# Redesigning a nanobody against the FBD domain of Arabidopsis At3g49040

The target is the FBD domain of the putative F-box/FBD/LRR-repeat protein At3g49040: ILESLTSAKRLSIHLSPLEWWNLLTFMLEASPKLQILKLTDLNMSSTKGNQIGQKWIQPKCVPECLLFHLETFVWTGYEWQRRDEKEVARYILRNTTSLKKATFST

The starting binder is a 124-residue nanobody: ELQLVESGGGLVQAGGSLTVSCAASGRTSSISVMGWSRQAPGKERELVAGITEGGSTGYADSVKGRFTISRDNAKNTLYLQMNSLKPEDTAMYYCAAIQVDFGDDEFDPRKQYWGQGTQVTVSG

Folding the sequences together gives this model.
């Protein structure tokens, strides 16, 4: 269960307008060996820019998976005009050393 | 272009200590993660230690407790303090830096740079 997450090498997260950003931080911290991260944005409205409780709070310390292991990062449904999504993407790109492929698509 | 120059390598006896340094110059304003990798003859390059702009660090299991990475962001200089050195630590040590520049409305901003390396040789 939790032990399965600590060995996980692949994680896919479906983003929604509710508190999914806190879930993302939690899952990255719980998956120290993660090599492949896929985010899928299921947001059906372009007007959700000021959602309460949706602001991403980045980890206090960079997770081990980002710093050491992440090789593939894919974000489907990325809306590059959204400030919070830009912040998350920038954090991941700036804090990885082993990243070989990053893909952003609408 | 960002340039990385390592220094401080040399010969040291097993059990000894050594500090290697990496000076970054040129276009340094967007450096985020820096790190040290090493390559022994006939082996693949391996990440040894990494440090973020905010000071978070990570280490390979083979060097935890013996090596300490640090950076001086004002001087754009990266350090690796290596203590309790073993013959297995003999390798060419390479500095790496990740540069991330988001342009307006673009998502291909990440570049990785390497130095020329500095040789560390541990005898005994």
């Amino acid at each position: 269960i939790l032990e399965s997450l600590t060995s996980a090498k692949r994680l896919s997260i479906h983003l929604s307008p509710l508190e999914w950003w806190n879930l993302l931080t939690f899952m990255l911290e719980a998956s120290p060996k993660l090599q492949i991260l896929k985010l899928t944005d299921l947001n059906m409205s372009s007007t959700k820019g000021n959602q309460i409780g949706q602001k991403w709070i980045q980890p206090k310390c960079v997770p081990e998976c980002l710093l050491f292991h992440l090789e593939t990062f894919v974000w489907t449904g990325y809306e590059w005009q959204r400030r919070d999504e830009k912040e998350v993407a920038r954090y991941i790109l700036r804090n990885t050393t082993s990243l070989k492929k990053a893909t952003f698509s609408t | 272009e960002l340039q990385l120059v390592e220094s401080g390598g040399g010969l040291v006896q097993a059990g000894g200590s050594l500090t290697v340094s990496c000076a970054a110059s040129g276009r340094t304003s967007s450096i985020s993660v820096m790190g040290w990798s090493r390559q022994a003859p006939g082996k693949e390059r391996e990440l040894v230690a990494g440090i973020t702009e905010g000071g978070s660090t990570g280490y390979a299991d083979s060097v935890k407790g013996r090596f300490t990475i640090s950076r001086d962001n004002a001087k754009n200089t990266l350090y690796l303090q290596m203590n309790s050195l073993k013959p297995e630590d003999t390798a060419m040590y390479y500095c790496a830096a990740i540069q991330v520049d988001f342009g307006d409305d673009e998502f291909d901003p990440r570049k990785q740079y390497w130095g020329q390396g500095t040789q560390v040789t541990v005898s005994g």

The target site includes helical residues L67, F68, K86, A89, R90, L93 and R94, and loop residues C61, V62, Y78, W80 and N95 through L99. Numbering is sequential along each chain, and every replacement is in the binder. All structures and binding effects here are computed rather than measured. Each step is made on, and compared with, the best design so far, called the parent sequence.

1. Binder V33, in CDR1, rests against target N95 and T97. Does V33S leave binding unchanged? No, predicted binding goes up, and V33S enters the parent sequence. The serine hydrogen-bonds to the backbone of target R94, suggesting that a small polar side chain suits this stretch of main chain.

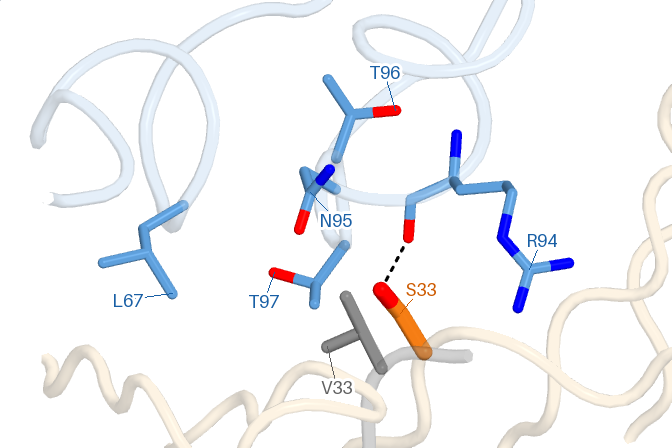
V33S beside target R94, N95 and T97, with the old side chain gray, the new one orange and target residues blue. Throughout, dashed lines are the polar contacts of just the one model drawn; some don't hold up in repeat predictions, and the text doesn't count them.

2. Binder S56, in CDR2, touches target V62 and L67, while D108, in CDR3, has no stable partner. Does S56D/D108F affect binding? It seems to: predicted binding improves slightly, and both are carried forward. D56 lies against target C61 and V62 and hydrogen-bonds to the V62 backbone, while F108 meets target K86 and L93. The ring may help by covering nonpolar surface, but neither replacement is tested alone.

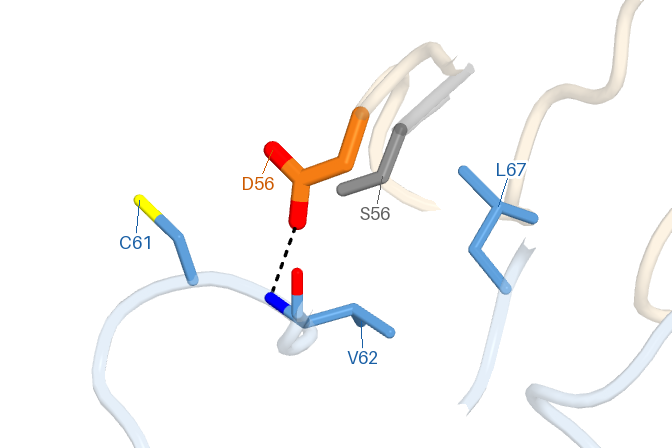
S56D with target C61, V62 and L67.

3. Binder D56 contacts target C61 and V62. In CDR3, R110 leans on target L93 and L99 and hydrogen-bonds to T96 and the L93 and T96 backbones. Does D56E/R110N tend to improve or spoil binding? It is predicted to spoil it badly, so the parent sequence stays. No reliable bound arrangement emerges. Losing arginine's reach is a plausible cause, though D56E may contribute.

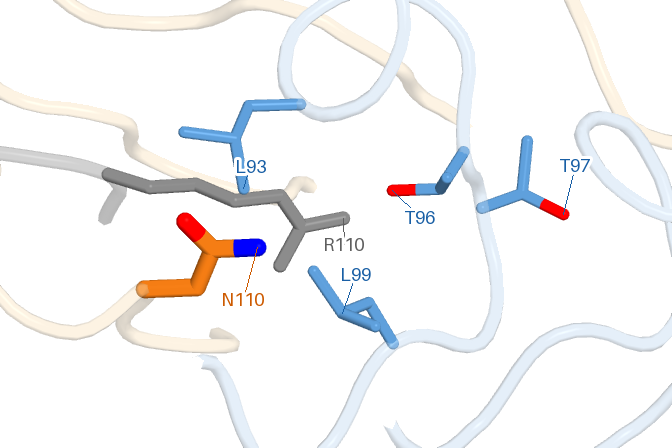
R110N with target L93, T96, T97 and L99.

4. Binder I98, in CDR3, only grazes target L93, T96 and T97, while binder R110 holds target L93, T96 and L99. Would you keep I98R/R110N or drop it? Drop it; predicted binding suffers. R98 hydrogen-bonds to target T96 and the L99 backbone, and N110 to the target K100 backbone, but binder S33 loses its bond to target R94. An arginine at 98 apparently cannot stand in for the one at 110.

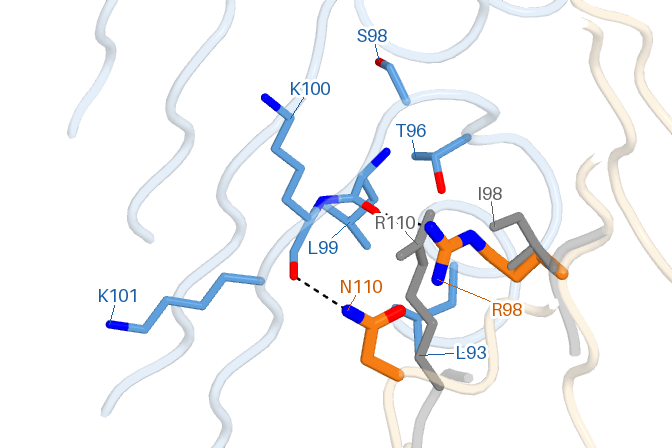
I98R and R110N near target T96, L99 and K100, with the old binder laid onto the new pose.

5. Binder S30, in CDR1, brushes target R94, and CDR3 residues F107 and K111 make no lasting contact. With S30G/F107P/K111R, is binding predicted to drop? No, it stays about level, and the parent sequence stands. P107 reaches target W80 and F104, while G30 and R111 add no contacts. Binder E106 gains a salt bridge to target K86 and binder V100 loses its backbone bond to target R94, so gains and losses may cancel.

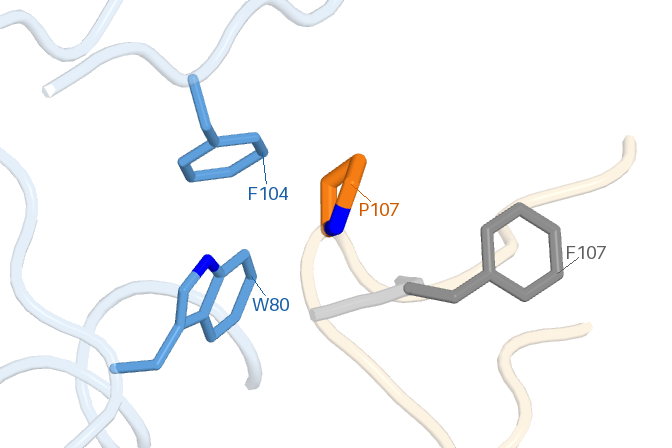
F107P with target W80 and F104.

6. Binder S32, in CDR1, hydrogen-bonds to the target R94 backbone. T52, in CDR2, touches target V62 and L67, and binder I98 skims the surface. Does S32F/T52V/I98R leave binding unchanged? No, predicted binding goes down, and none is kept. F32 touches target R94 without the hydrogen bond, V52 meets target L67 and N95, and R98 bonds to the target T96 and L99 backbones. The binder shifts and its S33 loses a bond to target R94, perhaps because of the added bulk.

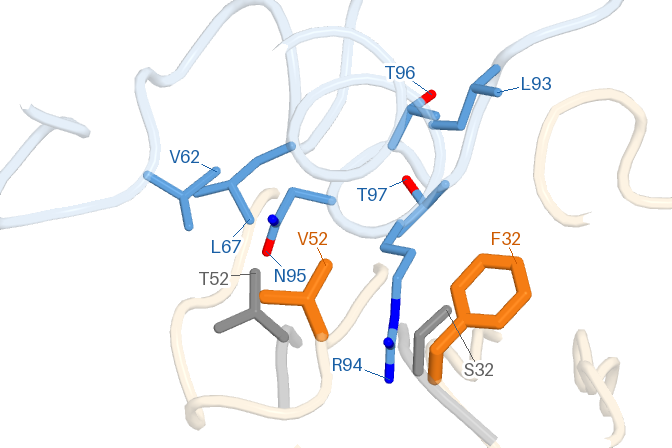
T52V and S32F with target V62, L67, R94 and N95.

7. Binder S33 bonds to the target R94 backbone, while G103, in CDR3, has no regular contact. Does S33W/G103Q affect binding? It seems to: predicted binding weakens greatly, and the pair is discarded. The binder cannot be placed with confidence. Tryptophan is probably too large for the serine's space, although G103Q is not tested separately.

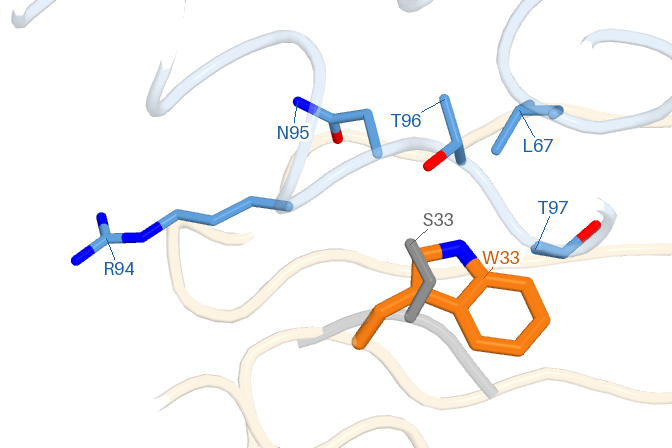
S33W with target L67 and R94 through T97.

8. Binder S32 bonds to the target R94 backbone, binder T52 touches target V62 and L67, and binder F107 lacks a steady partner. Does S32A/T52S/F107P tend to improve or spoil binding? It is predicted to improve it, and all three join the parent sequence. A32 rests on target R94, S52 on target V62 and P107 on target W80, while binder S33 gains a bond to the target T96 backbone. Smaller side chains may let the loops settle more snugly, but the credit belongs to the set.

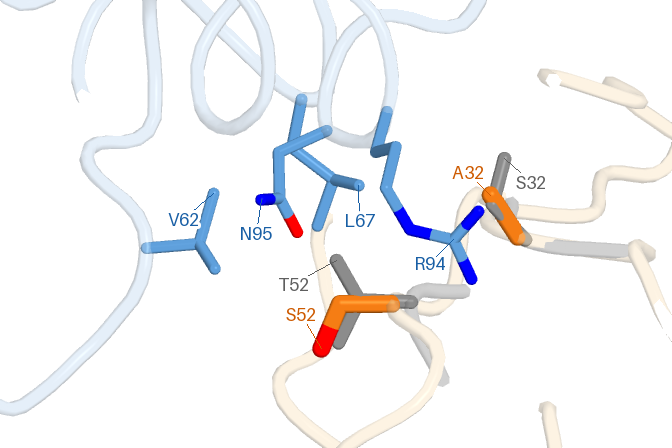
T52S and S32A with target V62, L67, R94 and N95.

9. Binder S33 and R110 bond to the target backbone between L93 and T96, and T57, in CDR2, grazes target L67. Would you keep S33T/T57L/R110V or drop it? Drop it; predicted binding suffers severely. There is no dependable complex to inspect. Valine cannot make arginine's side-chain hydrogen bonds, so R110V is a likely, though unproven, cause.

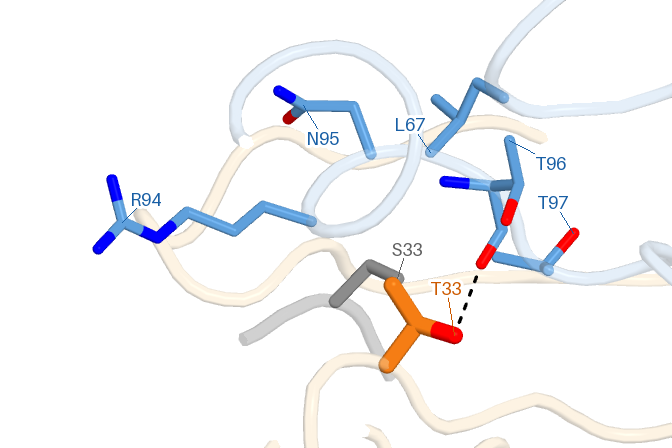
S33T with target L67 and R94 through T97.

10. Binder E106, in CDR3, lies against target W80. If E106D is introduced, is binding predicted to drop? No, it stays about level, and the parent sequence keeps E106. The shorter aspartate loses that contact, but binder D105 picks up target W80 and a salt bridge to target K86. The neighboring acid seems to compensate.

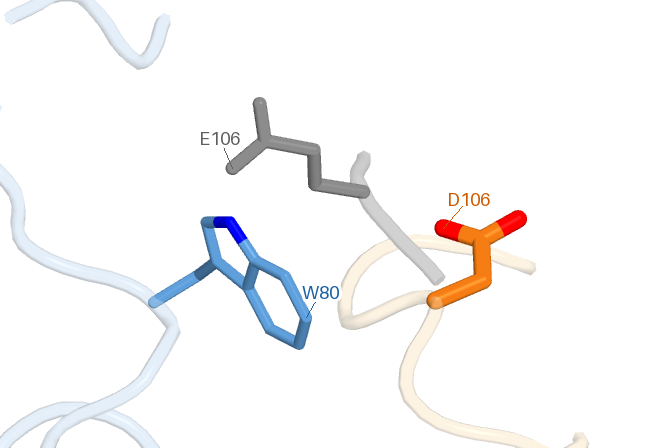
E106D with target W80.

11. Binder I31, in CDR1, and I98 scarcely reach the target, whereas V100, in CDR3, sits on target L93 and R94 and makes a backbone hydrogen bond with R94. Does I31Q/I98H/V100S leave binding unchanged? No, predicted binding falls sharply, and the set is rejected. Q31 stays peripheral, H98 bonds to the target T97 backbone, and S100 retains only target L93. Binder A32 and S33 also lose their hold on target R94, so a loosened grip there may explain the fall.

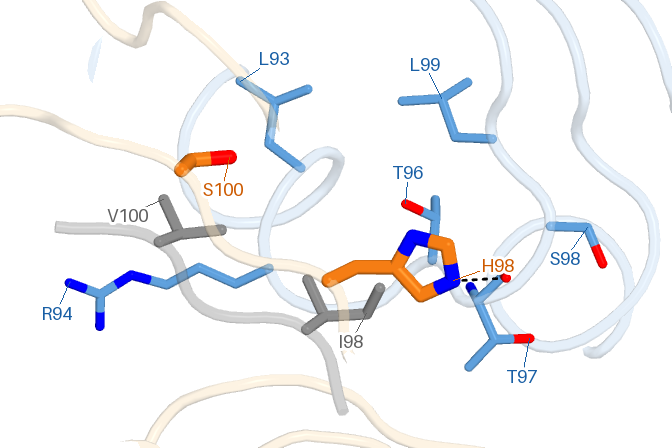
I98H and V100S with target L93, R94 and T97.

12. Binder S33 bonds to the target R94 and T96 backbones, and binder D56 contacts target C61 and V62. Does S33V/D56S, which restores the starting residues, affect binding? It doesn't appear to in the prediction, and the parent sequence stays. V33 keeps the main-chain bond to target R94 and touches N95 and T97, while S56 still bonds to the target V62 backbone. The advantage of serine in step 1 may therefore depend on its surroundings.

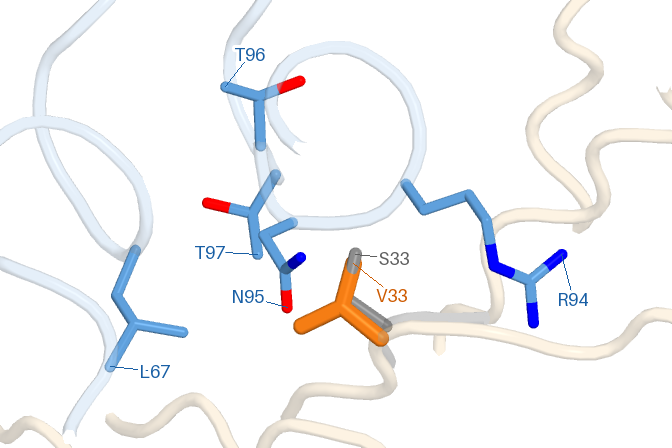
S33V with target R94, N95, T96 and T97.

13. Binder S33 remains bonded to the target R94 and T96 backbones. Does S33Y tend to improve or spoil binding? It is predicted to spoil it badly, so serine stays. Tyrosine touches target L67, N95 and T97 and bonds to the L67 backbone, but the serine's side-chain bonds disappear. Binder R110 also loses a bond to target T96, and binder P107 leaves target W80. The large ring probably disturbs the fit of the wider interface.

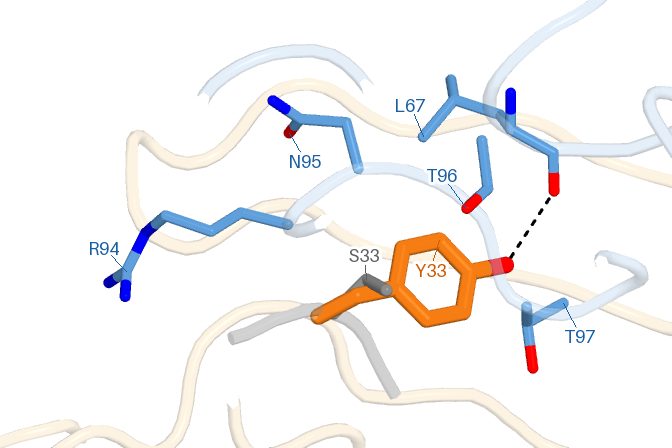
S33Y with target L67, R94, N95 and T97.

14. Binder I98 lightly brushes target L93, T96 and T97, and binder P107 rests on target W80. Would you keep I98L/P107Y or drop it? Drop it; predicted binding suffers. L98 remains marginal, while Y107 trades target W80 for Y78 and K86, hydrogen-bonding to Y78. Binder S33 loses a bond to target R94 and binder V100 leaves target L93, suggesting that the new contacts come at the expense of central ones.

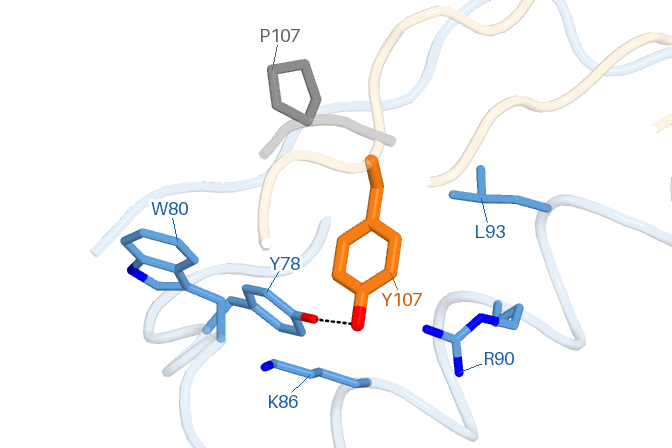
P107Y with target Y78, W80 and K86.

15. Binder S33 bonds to the target R94 and T96 backbones, and binder D56 to that of target V62. With S33T/D56Y, is binding predicted to drop? Yes, it is, and neither is kept. T33 retains the bond to target T96 and the main-chain bond to R94, but loses the side-chain bond to R94. Y56 still touches target C61 and V62 but bonds to the K60 backbone instead. Either altered bond could account for the decline.

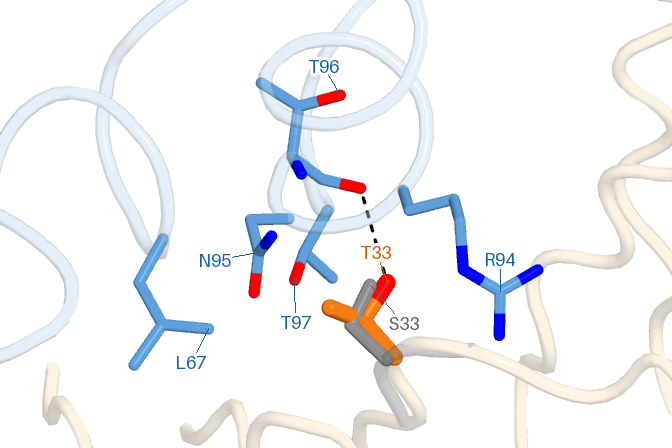
S33T with target R94, N95 and T96.

The best design comes from step 8 and carries S32A/V33S/T52S/S56D/F107P/D108F. It is predicted to bind far better than the start, with moderate confidence in the modelled interface. Its sequence is: ELQLVESGGGLVQAGGSLTVSCAASGRTSSIASMGWSRQAPGKERELVAGISEGGDTGYADSVKGRFTISRDNAKNTLYLQMNSLKPEDTAMYYCAAIQVDFGDDEPFPRKQYWGQGTQVTVSG

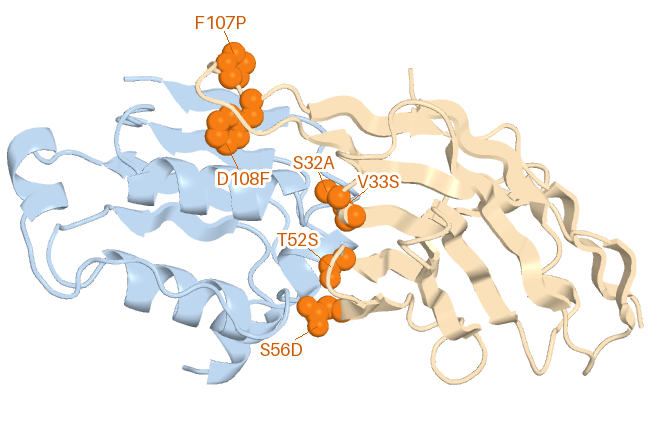
The final complex, with the target pale blue, the binder pale orange and side chains that differ from the start as orange spheres.

The predictions favor a binder that grips target L93 through L99, largely by its backbone. On the binder, that means arginine at 110, valine at 100, a small residue at 33 (serine, or valine in some settings), and E53 for a salt bridge to target R94. Around this core they favor, in combination, small side chains at binder 32 and 52, aspartate or serine at 56 beside target V62, proline at 107 on target W80, and phenylalanine at 108 across target W80, K86, A89 and L93. They disfavor aromatic bulk at binder 33. Every variant replacing binder R110, V100 or I98 is also predicted to bind less well, though each carries other replacements too.